# Side-chain changes in a minibinder against a fungal EthD domain

The site on this EthD domain-containing protein from Dikarya mixes nonpolar side chains with acidic and amide groups. A binder has to cover the greasy surface without burying polar atoms that lack a partner. All structures and binding outcomes described here came from computation, and none was measured.

Target sequence: MAFRITLLIKKLDTLTHDDWEGPHAELFLKCPIVKEKVIKYSQFHINQTVSASLTAAGLPMSEFDGEVNIWGASLEDLMAMLQDPEYQRTVVPDGAVFIKTEDSRMMVGYDKDFIANGKVL

Starting binder, 69 residues: SLSPEDRAFQQQLPLMMAMVEELVRQRREAGGDEEEARARVERGIEFLRDFAEQLGFEEEAREFLRELL

Co-folded model of the target and the binder:
Amino acid sequence: MAFRITLLIKKLDTLTHDDWEGPHAELFLKCPIVKEKVIKYSQFHINQTVSASLTAAGLPMSEFDGEVNIWGASLEDLMAMLQDPEYQRTVVPDGAVFIKTEDSRMMVGYDKDFIANGKVL
Amino acid sequence: SLSPEDRAFQQQLPLMMAMVEELVRQRREAGGDEEEARARVERGIEFLRDFAEQLGFEEEAREFLRELL
Repeated sequence: MAFRITLLIKKLDTLTHDDWEGPHAELFLKCPIVKEKVIKYSQFHINQTVSASLTAAGLPMSEFDGEVNIWGASLEDLMAMLQDPEYQRTVVPDGAVFIKTEDSRMMVGYDKDFIANGKVL
Repeated sequence: SLSPEDRAFQQQLPLMMAMVEELVRQRREAGGDEEEARARVERGIEFLRDFAEQLGFEEEAREFLRELL
């Protein structure tokens, strides 16, 4: 069972959507510890048009701008990533450029899949 | 006061601590796989200590581990 960290992101007001989608992902993927320990990495980007329509319809919508999701095979694999000196020097500071850290929130857990790739498991 | 980068680093310390707590809990539950579970705890403690040392929070990590173990 894979272990998962999710960071619910609030973006800094002065940055564009593209700052974290491409350039940050490139830094993350180049980091050797990430290549060794991370089994899945994804970003959830809100659909601005659909979200605005649902807000206008009165639905309770999240205030977050997206998610960063990182899976590892174990807790210690994710800890190895978090404490790695190169990760700390490159990936973390780059994240701080676009993330409003005090308003972002973390979730830690695991996934249970019941349907994957269109098939019941 | 801390820079934005330093604040981001500081938020990871509680995360590392919580992960070590979970490894200890898993070891206590594992019973039959004590050697492997112990090794995971030892690696986790090592990662936490290295991280705390980089940020200058060695004493906080030491106190945390004393209370946990």

The starting design could not be placed reliably on the target. Each mutant was compared with the parent, meaning the best design up to that point.

## Arginine 40 to serine

Changing arginine 40 to serine, in the binder's second helix, decreased predicted affinity. Neither parent nor mutant had a dependable placement, so no contact could explain the effect of removing this positive charge.

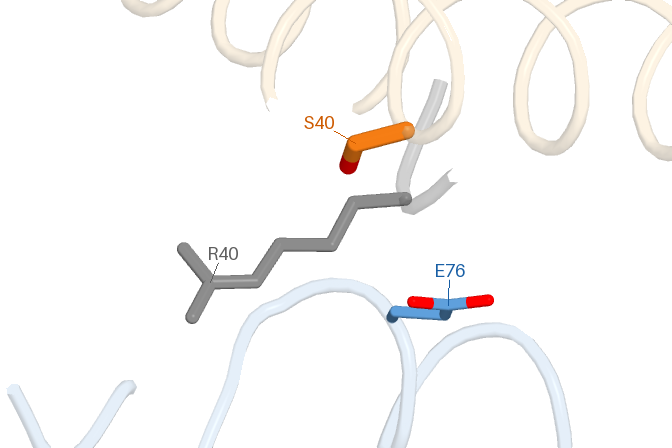
Arginine 40 to serine near target Glu76, with the old side chain gray, the new one orange and target residues blue. In every panel, a dashed line is a polar contact in that particular model; the discussion ignores those that don't recur across predictions.

## Methionine 19 to asparagine

Methionine 19 to asparagine, in the first helix, was computed to be unfavorable. A short amide replaced a flexible nonpolar chain, but the binding position stayed uncertain and the cause unresolved.

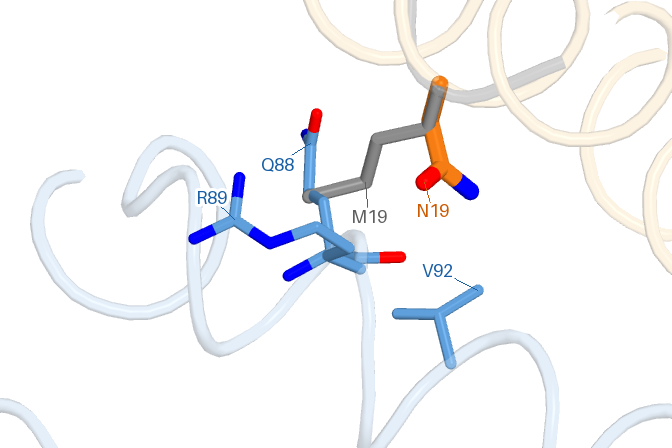
Methionine 19 to asparagine with target Gln88, Arg89 and Val92, the old binder laid onto the new pose.

## Arginine 43 to lysine and leucine 55 to phenylalanine

Arginine 43 to lysine together with leucine 55 to phenylalanine, both in the second helix, made the modelled interaction much stronger. A defined complex emerged, in which Phe55 lay against target Gln88 while Lys43 made no consistent contact. A flat ring can plausibly cover a glutamine side chain well, although this mutant could not separate the two changes. Both were carried forward.

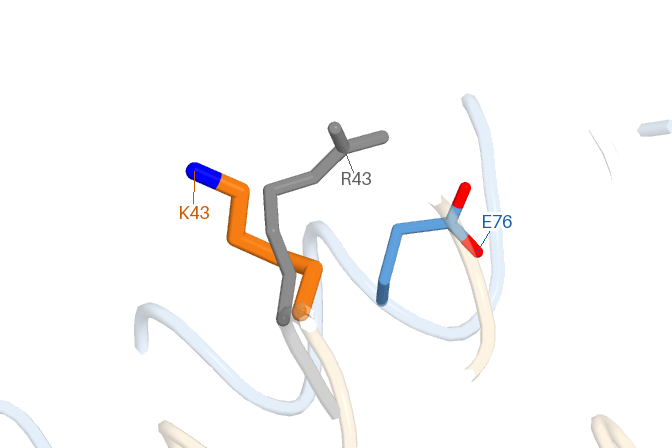
Arginine 43 to lysine beside target Glu76.

## Alanine 8 to valine

Alanine 8 to valine, in the first helix, increased predicted affinity and was kept. Ala8 had grazed target Val92, whereas Val8 had no regular partner. Elsewhere, binder Met19 gained contact with target Leu78 and binder Glu5 left target Pro93. The benefit may therefore have come indirectly, through a shift of the helix.

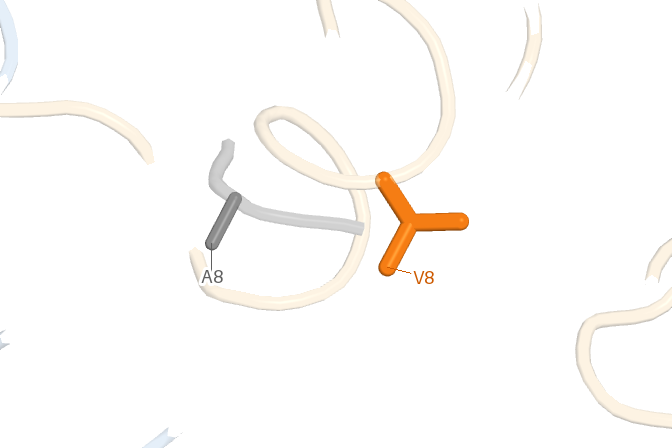
Alanine 8 to valine, the old binder laid onto the new pose, with no target residue close enough to draw.

## Leucine 23 to lysine

Leucine 23 to lysine gave a far poorer predicted binder. In the first helix, Leu23 had rested on target Leu75, and with lysine the complex lost its defined arrangement. A charge was probably costly where two hydrocarbon side chains had met.

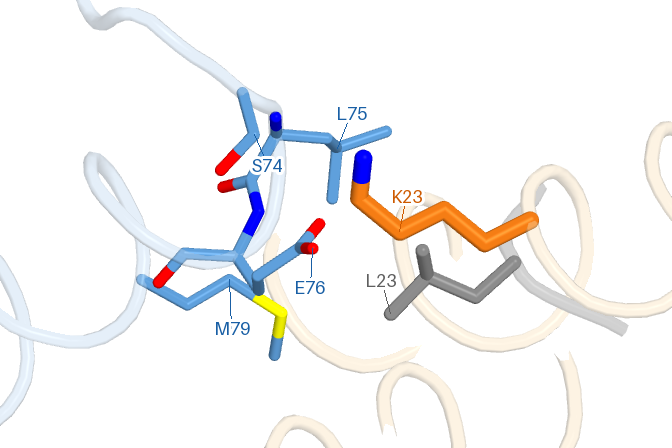
Leucine 23 to lysine with target Ser74, Leu75, Glu76 and Met79, the mutant laid onto the parent's pose.

## Lysine 43 to arginine

Reverting lysine 43 to arginine left predicted affinity about the same. Lys43 by now touched target Glu76; arginine formed a salt bridge with it, and binder Arg7 reached target Thr101. Either base seemed acceptable, suggesting that Phe55 had supplied most of the earlier paired gain. The parent retained lysine.

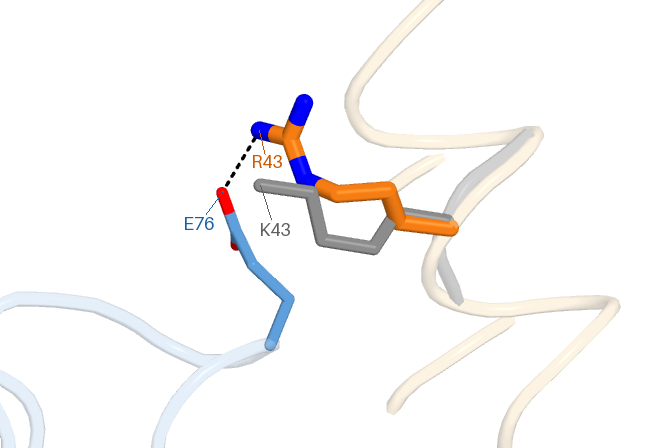
Lysine 43 to arginine next to target Glu76.

## Methionine 16 to isoleucine and leucine 48 to methionine

The combination of methionine 16 to isoleucine and leucine 48 to methionine was strongly disfavored by the calculation. Met16, in the first helix, had nestled against target Met79 and Leu82, while Leu48, in the second, had only brushed Met79. The mutant could not be positioned reliably, and this result alone implicated neither change specifically.

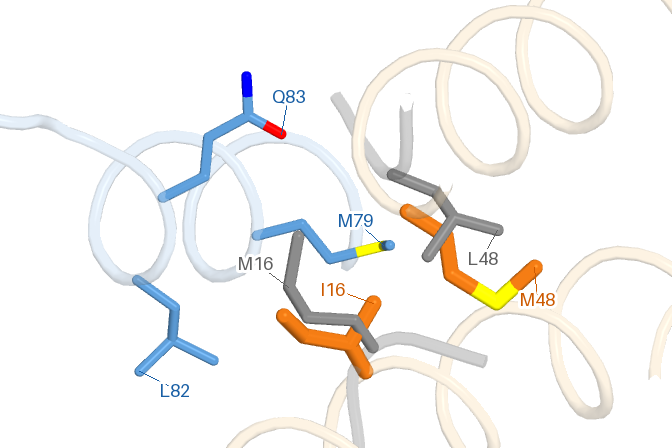
Methionine 16 to isoleucine and leucine 48 to methionine, with target Met79, Leu82 and Gln83.

## Phenylalanine 55 to tyrosine

Phenylalanine 55 to tyrosine was computed to be neutral and was not kept. Tyrosine preserved the contact with target Gln88 and added a hydrogen bond to it, and binder Phe51 also reached Gln88. The new bond may merely have replaced bonds to water.

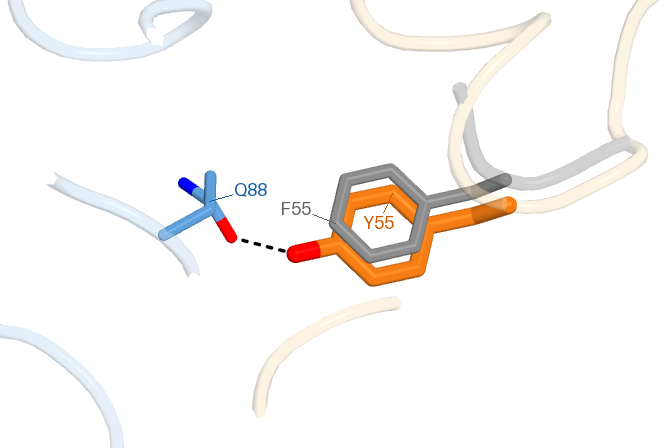
Phenylalanine 55 to tyrosine beside target Gln88.

## Leucine 2 to lysine and phenylalanine 55 to tyrosine

With leucine 2 to lysine added to phenylalanine 55 to tyrosine, the modelled interaction again matched the parent's. Position 2, in the N-terminal loop, stayed free of the target with either residue. Tyr55 and Phe51 engaged target Gln88 as before, and binder Phe9 met target Val92. Neither change was adopted.

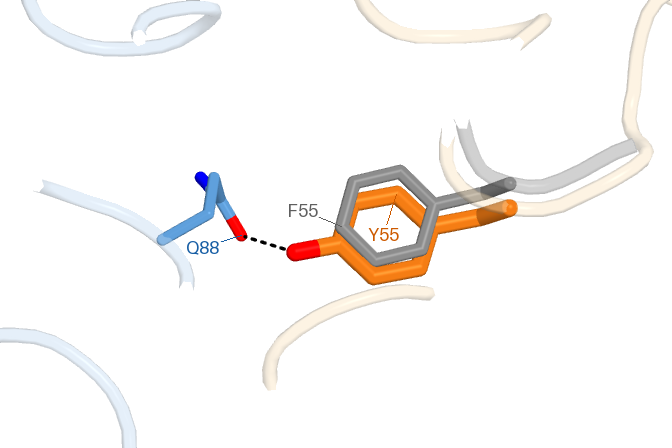
Phenylalanine 55 to tyrosine in the double mutant, with target Gln88.

## Arginine 38 to leucine and arginine 40 to serine

Predicted affinity fell sharply for arginine 38 to leucine combined with arginine 40 to serine, both in the second helix. Arg38 had had no lasting target contact, but Arg40 had lain along target Glu76 and formed a salt bridge with it. The mutant had no well-defined binding mode. Losing that ion pair was a plausible cause, although Leu38 could also have contributed.

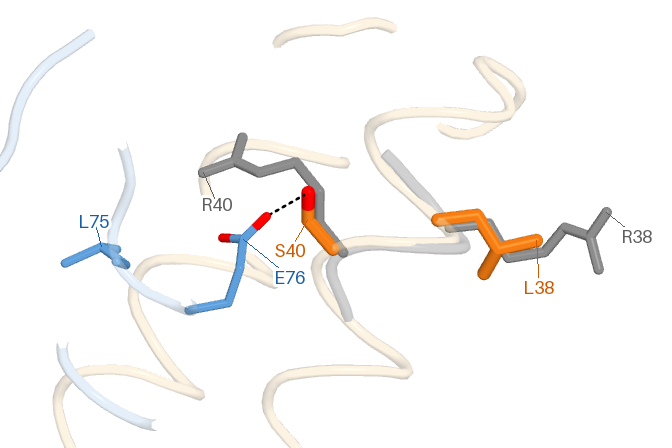
Arginine 40 to serine and arginine 38 to leucine, with target Leu75 and Glu76.

## Glutamine 12 to histidine

Glutamine 12 to histidine, in the first helix, made no appreciable difference to predicted affinity. Both residues hydrogen-bonded to target Gln88, and histidine also touched target Val92. The ring apparently filled the amide's polar role, and the parent kept glutamine.

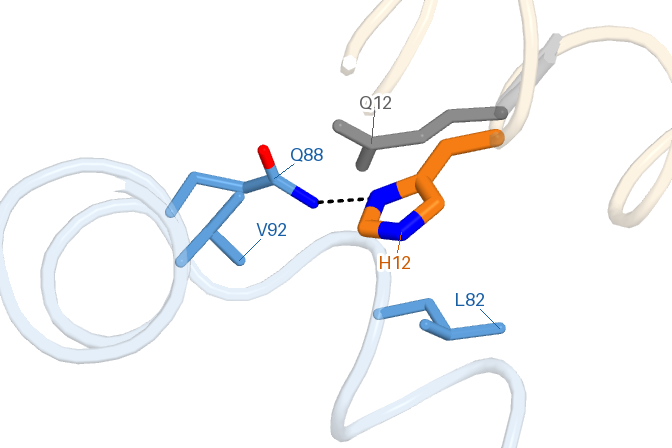
Glutamine 12 to histidine with target Leu82, Gln88 and Val92.

## Phenylalanine 47 to methionine

The modelled interaction weakened when phenylalanine 47, in the second helix, was changed to methionine. Both side chains contacted target Glu76, Met79, Ala80 and Gln83. Binder Met19 traded target Leu78 for Ile5, and binder Phe51 reached target Gln88. With its partners unchanged, position 47 may have benefited from the breadth and rigidity of a ring.

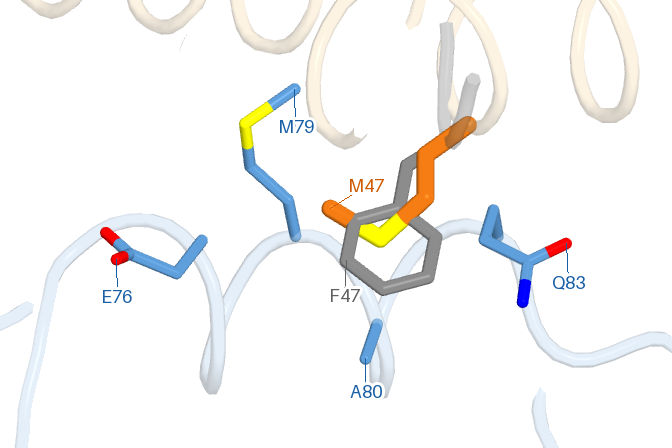
Phenylalanine 47 to methionine with target Glu76, Met79, Ala80 and Gln83.

## Methionine 16 to isoleucine

On its own, methionine 16 to isoleucine was computed to be highly unfavorable. The parent's fit against target Met79 and Leu82 gave way to an uncertain placement, so this change was sufficient to account for the earlier double mutant. Isoleucine branches at its beta carbon, and bulk so near the backbone may have crowded the interface.

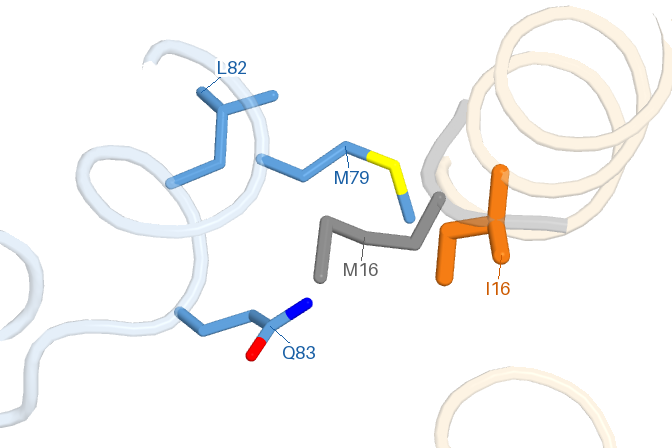
Methionine 16 to isoleucine with target Met79, Leu82 and Gln83.

## Phenylalanine 9 to arginine

Phenylalanine 9 to arginine, in the first helix, produced a much better predicted binder and became the parent. Phe9 had lacked a persistent partner, whereas Arg9 hydrogen-bonded to both the side chain and the backbone of target Gln88. Binder Pro4, Glu5 and Val8 also settled against target Ala96, Pro93 and Val92, respectively. Arginine's reach and hydrogen-bond donors probably anchored this end of the helix.

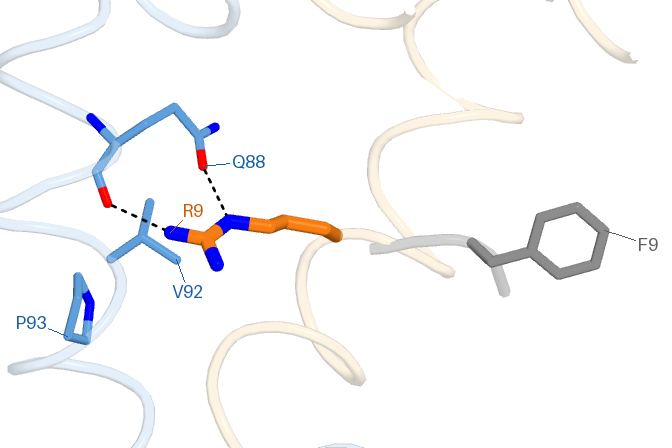
Phenylalanine 9 to arginine with target Gln88, Val92 and Pro93, the old binder laid onto the new pose.

## Glutamate 5 to methionine

Glutamate 5 to methionine, early in the first helix, was disfavored by the calculation. Methionine kept the contact with target Pro93 and added Val92, and binder Arg7 reached target Thr101. However, binder Pro4 left target Ala96, and Arg9 lost its bond to the Gln88 backbone. The extra nonpolar contact seemed to come at the expense of the helix's seating.

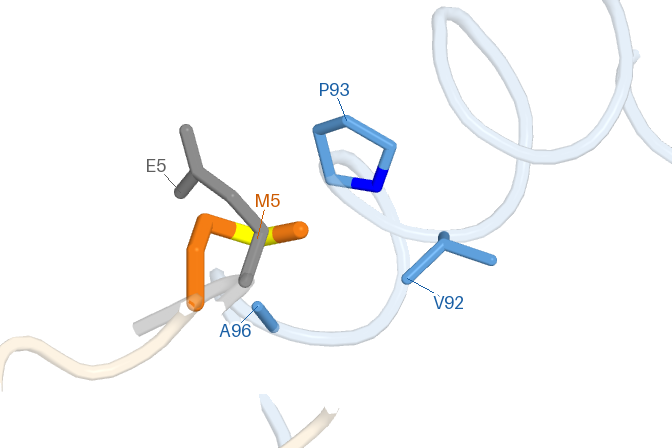
Glutamate 5 to methionine with target Val92, Pro93 and Ala96.

## Leucine 15 to tyrosine

Changing leucine 15 to tyrosine, midway along the first helix, lowered predicted affinity. Leucine had touched target Leu82 and Met106, but tyrosine retained only Met106. Binder Met19 moved from target Leu75 and Leu78 to Ile5 and Leu82, binder Leu23 lost Leu75, and binder Val8 gained target Thr101. The larger ring probably displaced the helix from the nonpolar patch.

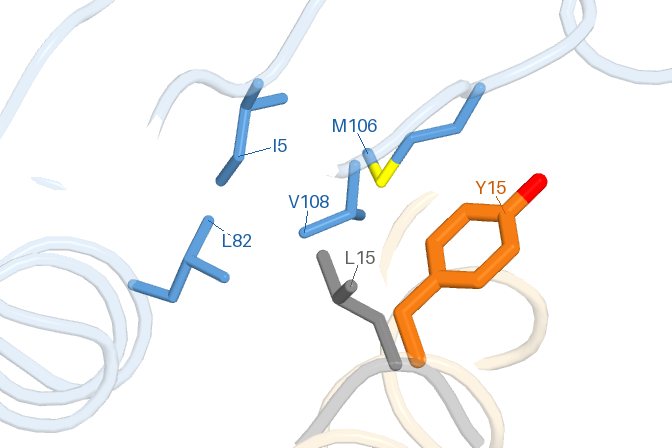
Leucine 15 to tyrosine with target Ile5, Leu82, Met106 and Val108.

## Methionine 16 to leucine

Methionine 16 to leucine left the modelled interaction essentially unchanged and was not kept. Leucine maintained the contacts with target Met79 and Leu82, although binder Val20 lost Met79. Because leucine is an isomer of isoleucine that branches farther out, the result supported a requirement for shape rather than for sulfur.

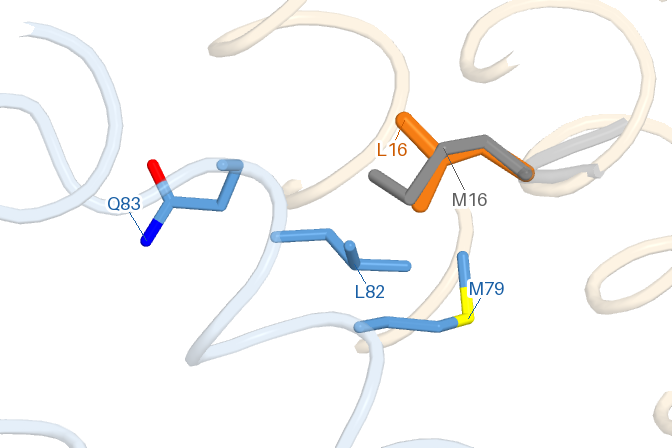
Methionine 16 to leucine with target Met79, Leu82 and Gln83.

## Proline 4 to alanine

Proline 4 to alanine, at the start of the first helix, was neither favored nor disfavored by the calculation. Proline had sat against target Ala96, which alanine only skimmed. This peripheral contact apparently mattered little, and proline stayed.

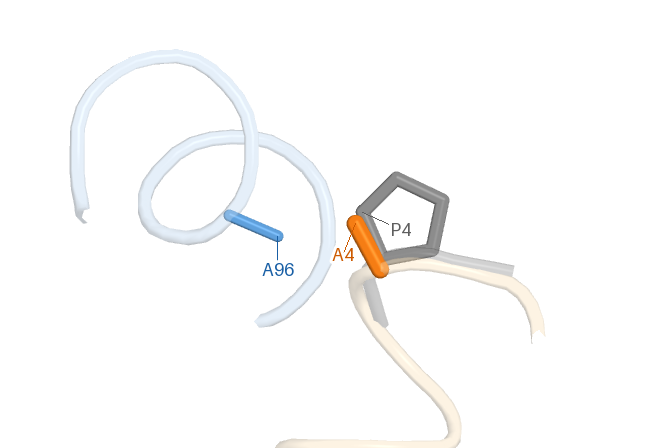
Proline 4 to alanine beside target Ala96.

## The final design

The best design carried alanine 8 to valine, phenylalanine 9 to arginine, arginine 43 to lysine and leucine 55 to phenylalanine. It was a far better predicted binder than the start, with a confidently modelled interface.

Final sequence: SLSPEDRVRQQQLPLMMAMVEELVRQRREAGGDEEEARARVEKGIEFLRDFAEQFGFEEEAREFLRELL

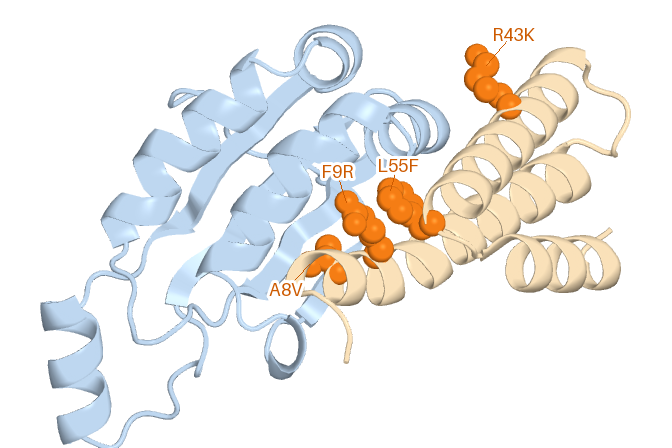
The whole final complex, with the target pale blue, the binder pale orange and side chains that differ from the start as orange spheres.

## What the target wants from a binder

The predictions favored a nonpolar center, with binder Leu15, Met16, Met19, Val20 and Leu23 covering target Phe3, Leu75, Leu78, Met79, Leu82 and Met106. Position 16 accepted methionine or leucine. At position 47, an aromatic ring was preferred over methionine across target Glu76, Met79, Ala80 and Gln83.

Around target Gln88, they favored arginine at binder position 9, glutamine or histidine at 12, and phenylalanine or tyrosine at 55, with valine preferred to alanine at nearby position 8. Target Glu76 was served by binder Arg40 and by either lysine or arginine at 43.

The changes to avoid, by prediction, were isoleucine at binder position 16, lysine at 23, tyrosine at 15, methionine at 5 and, on less direct evidence, asparagine at 19 and serine at 40. Added contacts often brought no predicted gain, so the calculations favored side chains that preserved the seating of both helices.